# Fitting an antibody to an HxlR-family regulator

A proline sits at the start of one helix in this target, a bacterial transcriptional regulator of the HxlR family. Its side chain closes back onto the backbone, making a rigid, nonpolar ring beside a short loop and a strand.

The target sequence is: MPTKEVCCPVEVTLKIIGGRWKVLIIHHLLNGTMRFNELQRSLTGITHRTLSRQLREMEMHQLIVRNNFNEIPPRVEYSLSPLGHSLKTILLSMDEWGRKYSAVAK

The binder is an antibody Fv that starts as: VH: QVQLVQSGAEVKKPGSSVKVSCKASGGTFNYRIIHWVRQAPGQGLEYLGYINPQTGLINYNEKFKGRVTITADKSTSTAYMELSSLRSEDTAVYYCARTTYPSADSYLDYWGQGTMVTVSS VL: DVVMTQSPLSLPVTLGQPASISCRSSQSLLGSDLNLFFYWFQQRPGQSPRRLIYKVSERDSGVPDRFSGSGSGTDFTLKISRVEAEDVGVYYCMQIGVLLLTFGQGTKLEIK

Backbone model:
């Protein structure tokens, strides 16, 4: 079913990066390429199945790319695409806001 | 080998429109991004835009925004590029090419054979 | 917007000699990752472009090992160690931008 144009552009952003995990995955990948197990360890409480689904959806939306290095054994890593990197300023703003809120709550 | 088959050559008059088709063979069309690139005689490659049929994301080179429309028909595994208000400088070979999810090594990995569009009075 | 500038635009080469093509982008959109979104394409006379090199330096299937790619940041190079008659054509670099792909102007390789 084709998606109709949404009235609020932030809804497009939420559709693409919304939820519990995608922003956190992008946040970690801003620091560089990571293997699946490294991502899983950095995301407390995520299951293998959930992480796999999140990464698949993010690949579909062109936010990340999966890289296969031709090694034995095979090394597969995830990186932000250029589109994924363009979200950096948004994530930095979210991080800044969260830090300020956390400081007030203490 | 050609995995993208494009429609045949067209001769058009200035001010008209042309619609070029690109049919993907094999596999699922929904997991492929279809790009459109053109090449005027003796000139370099010029990027027009793309469609991601899985997500519905479409983007156009600003140079052509307002004149180019890119669409896809999932049921026939066919992408289309339509260029309106044709001018003589739109005379070119028009190519489709693909990027296959989920691999970074799939950007523009296969190209169609090209469609010559000639705009002459 | 990223602008890709190739040098030279015309490259006459003696058969059997090496050839080198430079490509410079106006800015790098890639982070510290070595997995760069940079590509080389070959277009032989009368043919569609074909991908030659991906991820800066990885040869596509069926590409002879006399072709090699290198580079980082904004400067990239395609080298042919020994030019053969079948290498005649136009070579394009390409970088993936945020929403669009950007090609260099092309380098026409000819046997002199």
């Amino acid at each position: 079913m084709p998606t109709k144009e949404v009235c609020c552009p932030v809804e497009v952003t939420l559709k693409i990066i919304g939820g519990r995990w995608k922003v956190l995955i992008i946040h970690h990948l801003l620091n560089g390429t990571m293997r699946f197990n490294e991502l899983q360890r950095s995301l407390t409480g995520i299951t293998h199945r959930t992480l796999s689904r999140q990464l698949r959806e993010m690949e579909m939306h062109q936010l990340i790319v999966r890289n296969n290095f031709n090694e034995i054994p095979p090394r597969v890593e995830y990186s932000l695409s250029p589109l994924g990197h363009s979200l950096k300023t948004i994530l930095l703003s979210m991080d800044e806001w969260g830090r300020k809120y956390s400081a007030v709550a203490k | 080998q050609v995995q993208l088959v494009q429609s045949g050559a067209e001769v058009k008059k200035p001010g008209s429109s042309v619609k070029v088709s690109c049919k993907a063979s094999g596999g699922t069309f929904n997991y492929r991004i279809i790009h459109w690139v053109r090449q005027a005689p003796g000139q370099g490659l010029e990027y027009l835009g793309y469609i991601n049929p899985q997500t519905g994301l479409i983007n156009y080179n600003e140079k052509f925004k307002g004149r180019v429309t890119i669409t896809a028909d999932k049921s026939t595994s066919t992408a289309y590029m339509e260029l309106s208000s044709l001018r003589s400088e739109d005379t070119a070979v028009y190519y489709c090419a693909r990027t296959t999810y989920p691999s970074a090594d799939s950007y523009l990995d296969y190209w169609g054979q090209g469609t010559m569009v000639t705009v002459s009075s | 917007d990223v602008v890709m500038t190739q040098s030279p635009l015309s490259l006459p080469v003696t058969l059997g000699q090496p050839a080198s093509i430079s490509c410079r982008s106006s800015q790098s959109l890639l982070g510290s990752d070595l997995n760069l979104f940079f590509y080389w394409f070959q277009q032989r006379p009368g043919q569609s472009p074909r991908r030659l090199i991906y991820k800066v330096s990885e040869r596509d299937s069926g590409v002879p090992d006399r072709f090699s790619g290198s580079g980082s940041g904004t400067d990239f190079t395609l080298k042919i160690s020994r030019v053969e008659a079948e290498d005649v054509g136009v070579y394009y670099c390409m970088q993936i931008g945020v929403l669009l792909l950007t090609f260099g102007q092309g380098t026409k390789l000819e046997i002199k």

Every structure and change in binding described here is computed by a model that assesses predicted interfaces; none is measured. Numbering runs sequentially along each chain. Each variant is built on the best design so far, the incumbent, and compared with it.

## CDR-L3 and CDR-H2

What does light-chain V98R do in CDR-L3? The starting design cannot be placed reliably on the target, so light-chain Val98 has no known partners. The variant ranks worse. Its placement is also uncertain, leaving no contacts to explain the result.

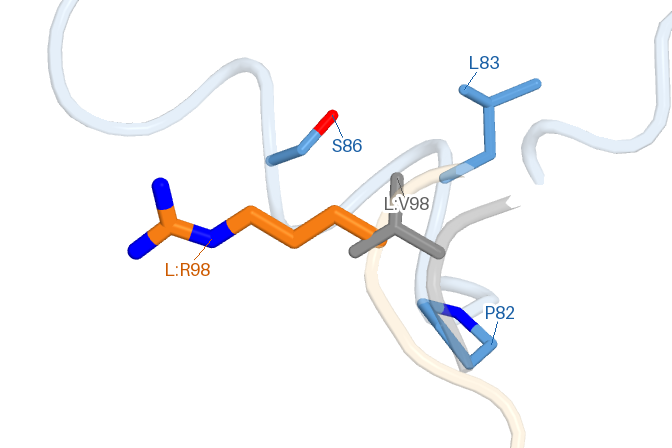
Light-chain V98R is shown with target Pro82, Leu83 and Ser86, with the old side chain gray, the new one orange and target residues blue. Each close-up shows one of several predicted models, with close polar atoms joined by dashes; the text goes by what most predictions agree on, which may be fewer bonds.

How about heavy-chain N52D + light-chain G31A, which add a charge and a methyl group at two more positions without defined contacts? This pair is expected to reduce affinity. No clear binding mode emerges, and the starting design stays.

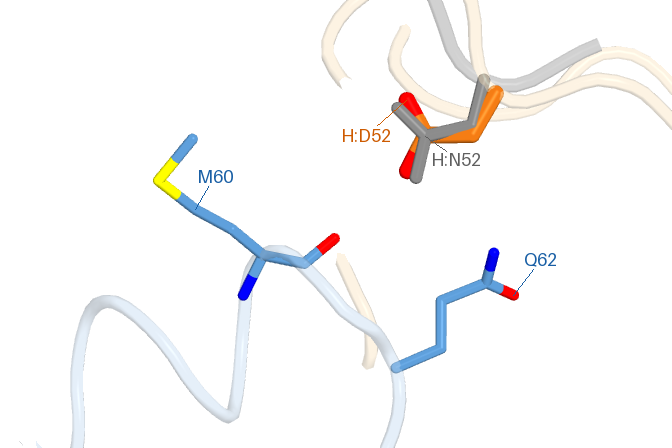
Heavy-chain N52D is shown with target Met60 and Gln62.

What if the same light-chain valine becomes proline, in V98P? This variant ranks better and becomes the incumbent. The complex now has a well-defined arrangement, with light-chain Pro98 resting against target Pro82 and Ser86. Proline restricts the backbone, so it may hold CDR-L3 in a shape that suits this helix.

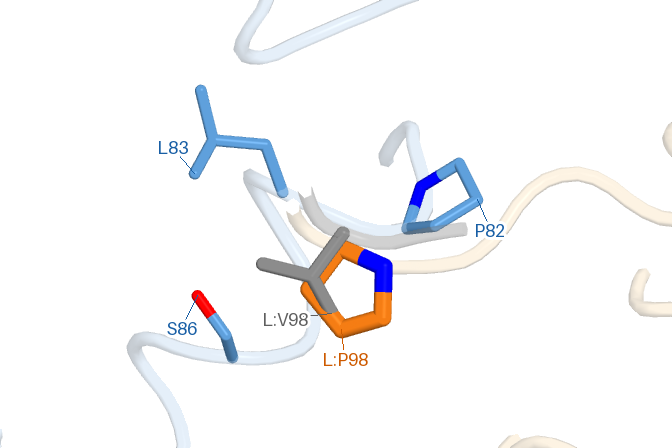
Light-chain V98P is shown with target Pro82, Leu83 and Ser86.

Is there room in CDR-H2 for heavy-chain T55H + G56W? The threonine lies against target Met60 and His61, while the glycine grazes target Met1 and Pro2. The pair ranks far worse, and the model can no longer place the antibody reliably. The rings may crowd the interface, or the loop may need glycine's flexibility.

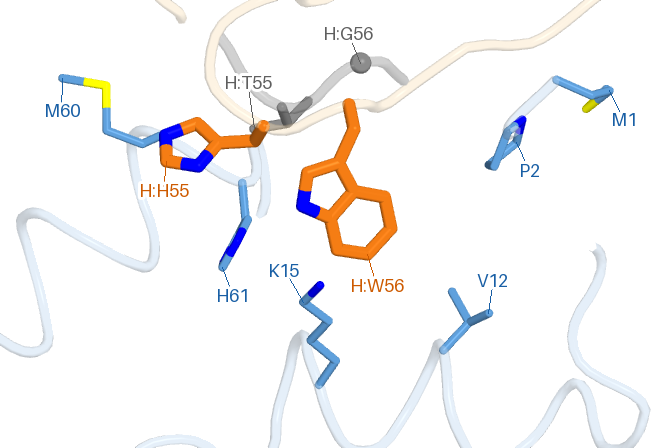
Heavy-chain T55H + G56W is shown with target Met1, Pro2, Val12, Lys15, Met60 and His61.

## CDR-L1 and the contacts around target Gln62

Does light-chain S32N matter, given that the serine has no consistent partner on the target? Predicted affinity is about the same. Asparagine finds no lasting contact either, and the incumbent keeps serine, although heavy-chain Tyr101 picks up a contact with target Glu59 in this variant.

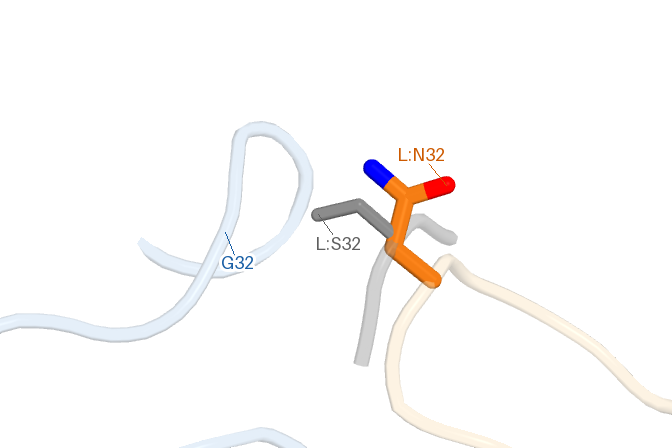
Light-chain S32N is shown with target Gly32.

What happens with heavy-chain N52V? The asparagine hydrogen-bonds to target Gln62 and to the backbone of target Met60. The replacement is expected to reduce affinity sharply, and the binding mode becomes uncertain. Valine's side chain can make neither bond, which probably removes a polar anchor.

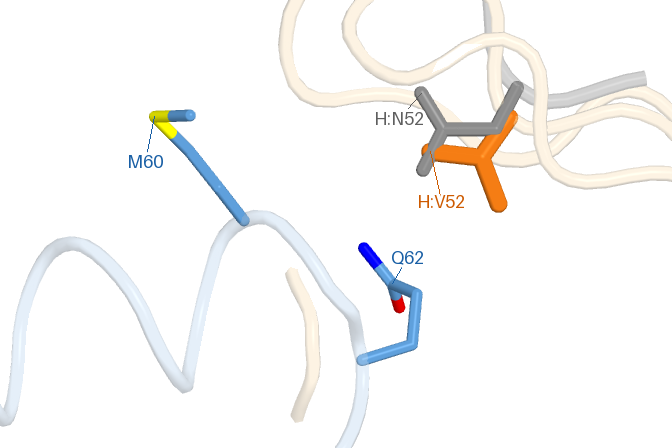
Heavy-chain N52V is shown with target Met60 and Gln62.

Can smaller side chains stand in for two aromatics, as in heavy-chain Y50V + light-chain F37L? The tyrosine hydrogen-bonds to target Gln62, and the phenylalanine covers target Val65, Ser81 and Pro82. The variant ranks worse and has no dependable placement. Losing the hydroxyl, the ring surfaces or both could be responsible.

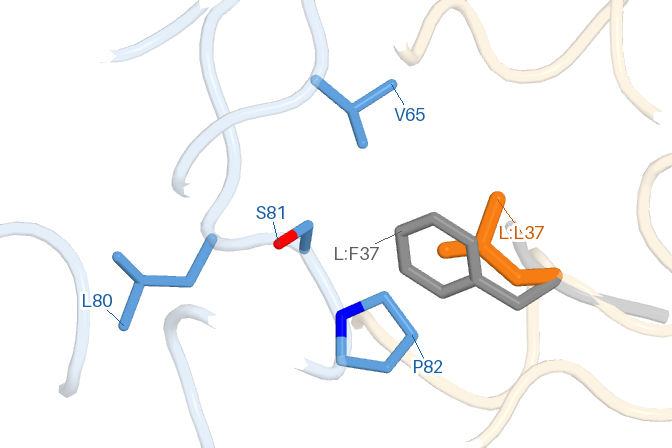
Light-chain F37L is shown with target Val65, Leu80, Ser81 and Pro82.

How does heavy-chain N52T + light-chain P98V fare? It exchanges the asparagine bonded to target Met60 and Gln62, along with the proline touching target Pro82 and Ser86. It ranks far worse, again without a settled complex. Restoring valine undoes an earlier gain, so threonine's share of the damage is unknown.

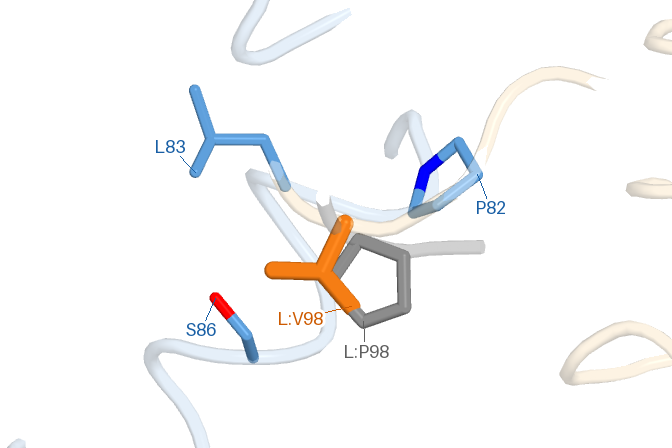
Light-chain P98V is shown with target Pro82, Leu83 and Ser86.

## The light chain along the target's Pro82 helix

What comes of adding two rings through light-chain G31Y + L99F? The glycine only brushes target His85, as the leucine does target Leu83. This pair is expected to enhance affinity greatly, and both replacements carry forward.

Light-chain Tyr31 now lies against target Pro82 and His85, and light-chain Phe99 against target Leu83. Elsewhere, light-chain Ser32 hydrogen-bonds to the backbone of target Leu30, and heavy-chain Asn52 nestles against target Gln62. The rings plausibly fill gaps along the helix, though neither can be credited alone.

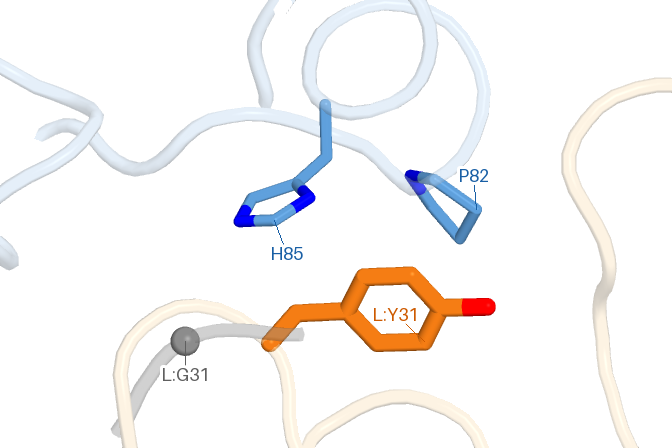
Light-chain G31Y is shown with target Pro82 and His85.

Could arginine take over that tyrosine's contacts with target Pro82 and His85, through light-chain Y31R? The result ranks worse. Arginine touches target His85 and bonds to the backbone of target Leu30, but the antibody shifts. Light-chain Leu34 gains target His85, while light-chain Ser32 loses its bond to target Leu30, and light-chain positions 31 and 98 both lose target Pro82. An aromatic face seems better suited to covering that proline.

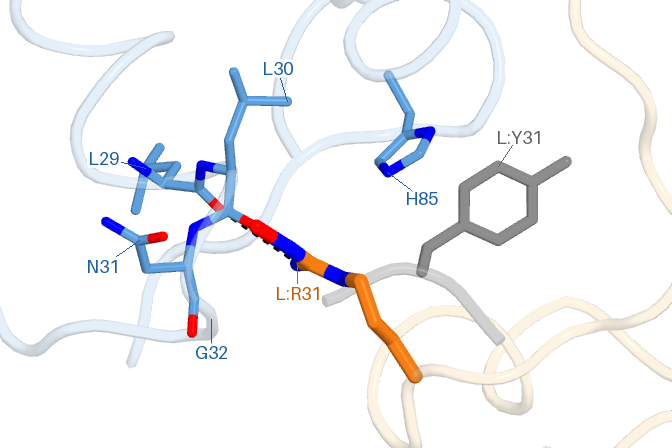
Light-chain Y31R is shown with target Leu29, Leu30, Asn31, Gly32 and His85, with the old binder overlaid on the new pose.

Would an aromatic ring suit the spot where light-chain Pro98 meets target Pro82 and Ser86? With P98F, predicted affinity falls steeply and the binding mode is no longer clear. Proline has now outperformed valine and phenylalanine, and arginine trails valine, suggesting a need for compact shape and backbone restraint.

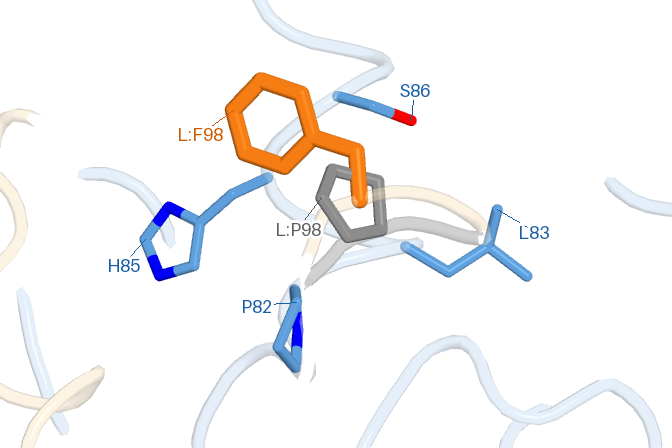
Light-chain P98F is shown with target Pro82, Leu83, His85 and Ser86.

What does light-chain F37S do to the contact with target Val65, Ser81 and Pro82? The variant ranks far worse. Serine only skims target Pro82, and a new contact between light-chain Leu36 and target Val65 does not compensate. A small polar group probably leaves this largely nonpolar patch uncovered.

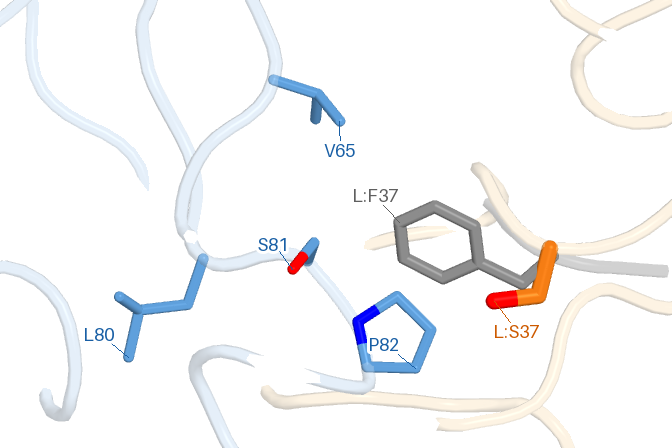
Light-chain F37S is shown with target Val65, Leu80, Ser81 and Pro82.

Where does heavy-chain I33T + light-chain S32Y land? The isoleucine leans on target Gln62, and the serine hydrogen-bonds to the backbones of target Leu29 and Leu30. Together the replacements are expected to reduce affinity.

The tyrosine keeps the bond to target Leu29, spreads along target Leu29 through Thr33, and both touches and hydrogen-bonds to target His85. However, the threonine hardly reaches target Gln62, which also loses its bond to heavy-chain Tyr50 and its packing with heavy-chain Asn52. Those losses may outweigh the additions, but either replacement could be at fault.

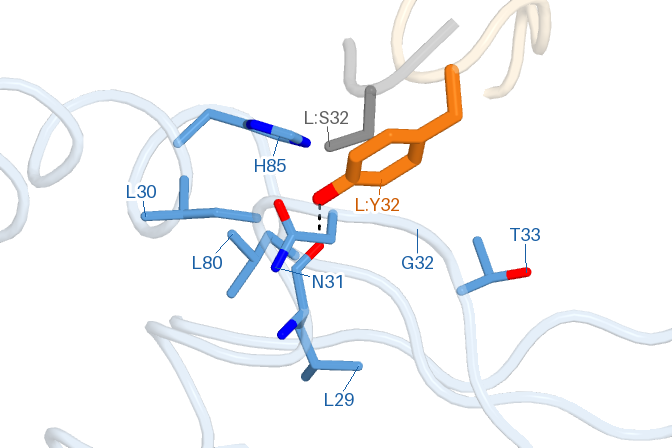
Light-chain S32Y is shown with target Leu29, Leu30, Asn31, Gly32, Thr33, Leu80 and His85.

## CDR-H1, CDR-H3 and the target's strand

What follows from moving charge around with heavy-chain Y31E + D105T? The tyrosine hydrogen-bonds to target Arg56, while the aspartate has no regular partner on the target. The ranking is essentially unchanged, and the incumbent stays. Neither new residue holds a target contact, so the bond to target Arg56 looks dispensable, and glutamate forms no steady salt bridge in its place.

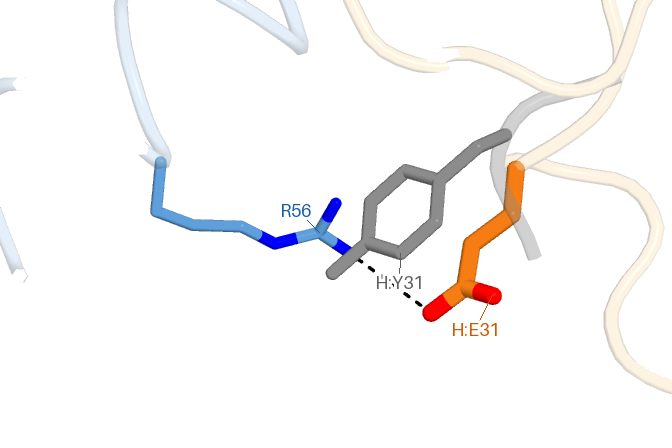
Heavy-chain Y31E is shown with target Arg56.

How does the interface respond to heavy-chain P102G + light-chain D33E? The proline touches target Glu59 and Arg66 and shares a backbone-to-backbone hydrogen bond with the latter; the aspartate makes no lasting target contact. This variant ranks better, and both replacements are kept.

Glycine retains that bond and adds another from its backbone to target Arg66. Target Asn67 gains contacts with heavy-chain Ala104 and light-chain Leu36, plus a hydrogen bond with light-chain Lys55. A more flexible CDR-H3 may settle along the strand more easily. The new glutamate has no steady target partner, though its contribution cannot be excluded.

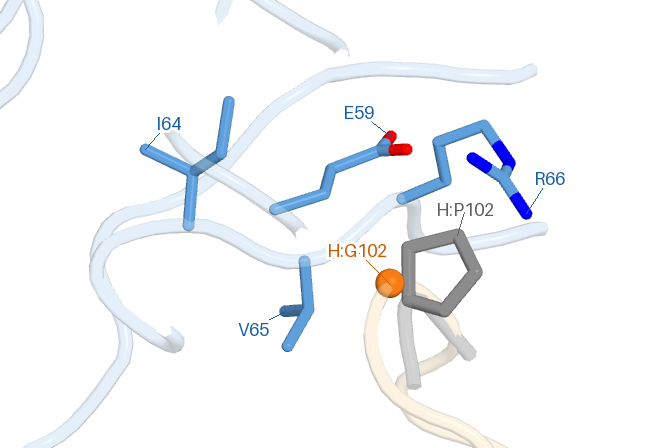
Heavy-chain P102G is shown with target Glu59, Ile64, Val65 and Arg66.

What about light-chain F37W, which enlarges the ring over target Val65, Ser81 and Pro82? It is expected to enhance affinity and joins the incumbent. Tryptophan meets the same residues, perhaps covering them more fully, in keeping with the poorer serine and leucine variants.

Elsewhere, the backbone of heavy-chain Thr55 bonds to target Lys15, heavy-chain Leu57 meets target Ile16, and light-chain Ser32 bonds to target His85. In exchange, target Gln62 loses its bond to heavy-chain Tyr50 and its packing with heavy-chain Asn52, and the extra bond from heavy-chain Gly102 to target Arg66 disappears. Those particular interactions therefore appear negotiable.

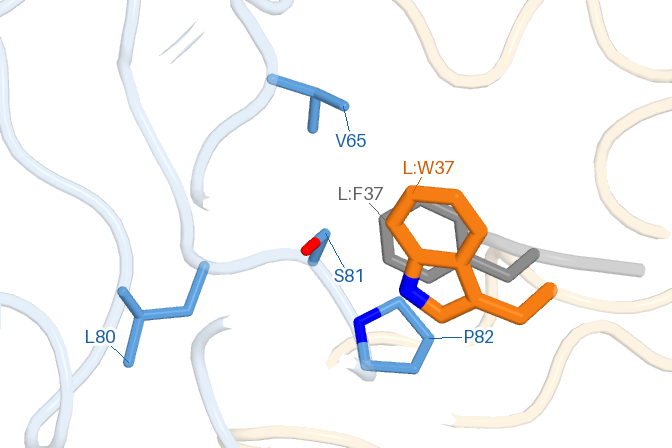
Light-chain F37W is shown with target Val65, Leu80, Ser81 and Pro82.

## The whole interface

The best design carries heavy-chain P102G and light-chain G31Y + D33E + F37W + V98P + L99F. It ranks far better than the start, and its interface is predicted with confidence.

Its sequence is: VH: QVQLVQSGAEVKKPGSSVKVSCKASGGTFNYRIIHWVRQAPGQGLEYLGYINPQTGLINYNEKFKGRVTITADKSTSTAYMELSSLRSEDTAVYYCARTTYGSADSYLDYWGQGTMVTVSS VL: DVVMTQSPLSLPVTLGQPASISCRSSQSLLYSELNLWFYWFQQRPGQSPRRLIYKVSERDSGVPDRFSGSGSGTDFTLKISRVEAEDVGVYYCMQIGPFLLTFGQGTKLEIK

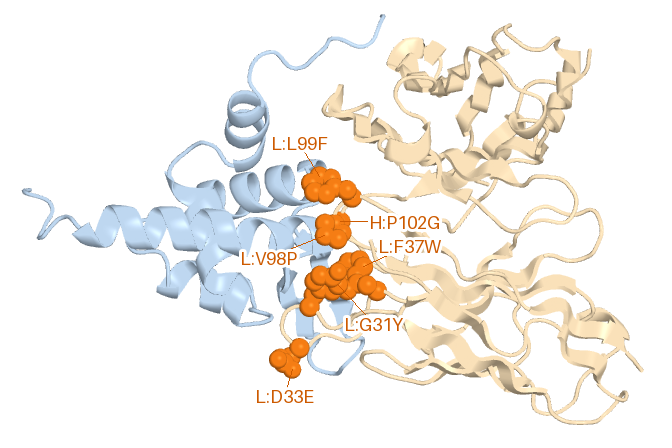
The final complex is shown with the target pale blue, the binder pale orange and side chains that differ from the start as orange spheres.

The predictions favor a binder that surrounds target Pro82 and its neighbors with rings. On the light chain, that means compact Pro98, broad Trp37 reaching toward target Val65, and the Tyr31 and Phe99 pair covering target His85 and Leu83. On the heavy chain, they favor the amide of Asn52 bonding to target Met60 and Gln62, with heavy-chain Ile33 and Tyr50 alongside. Heavy-chain Gly102, adopted together with light-chain Glu33, pairs its backbone with that of target Arg66.

The same predictions argue against shrinking light-chain position 37, putting arginine at light-chain 31, or trading light-chain Pro98 for a bulky side chain. They also disfavor removing the amide at heavy-chain 52 and enlarging heavy-chain 55 and 56 together. Added contacts in one loop need to be weighed against what happens across the rest of the interface.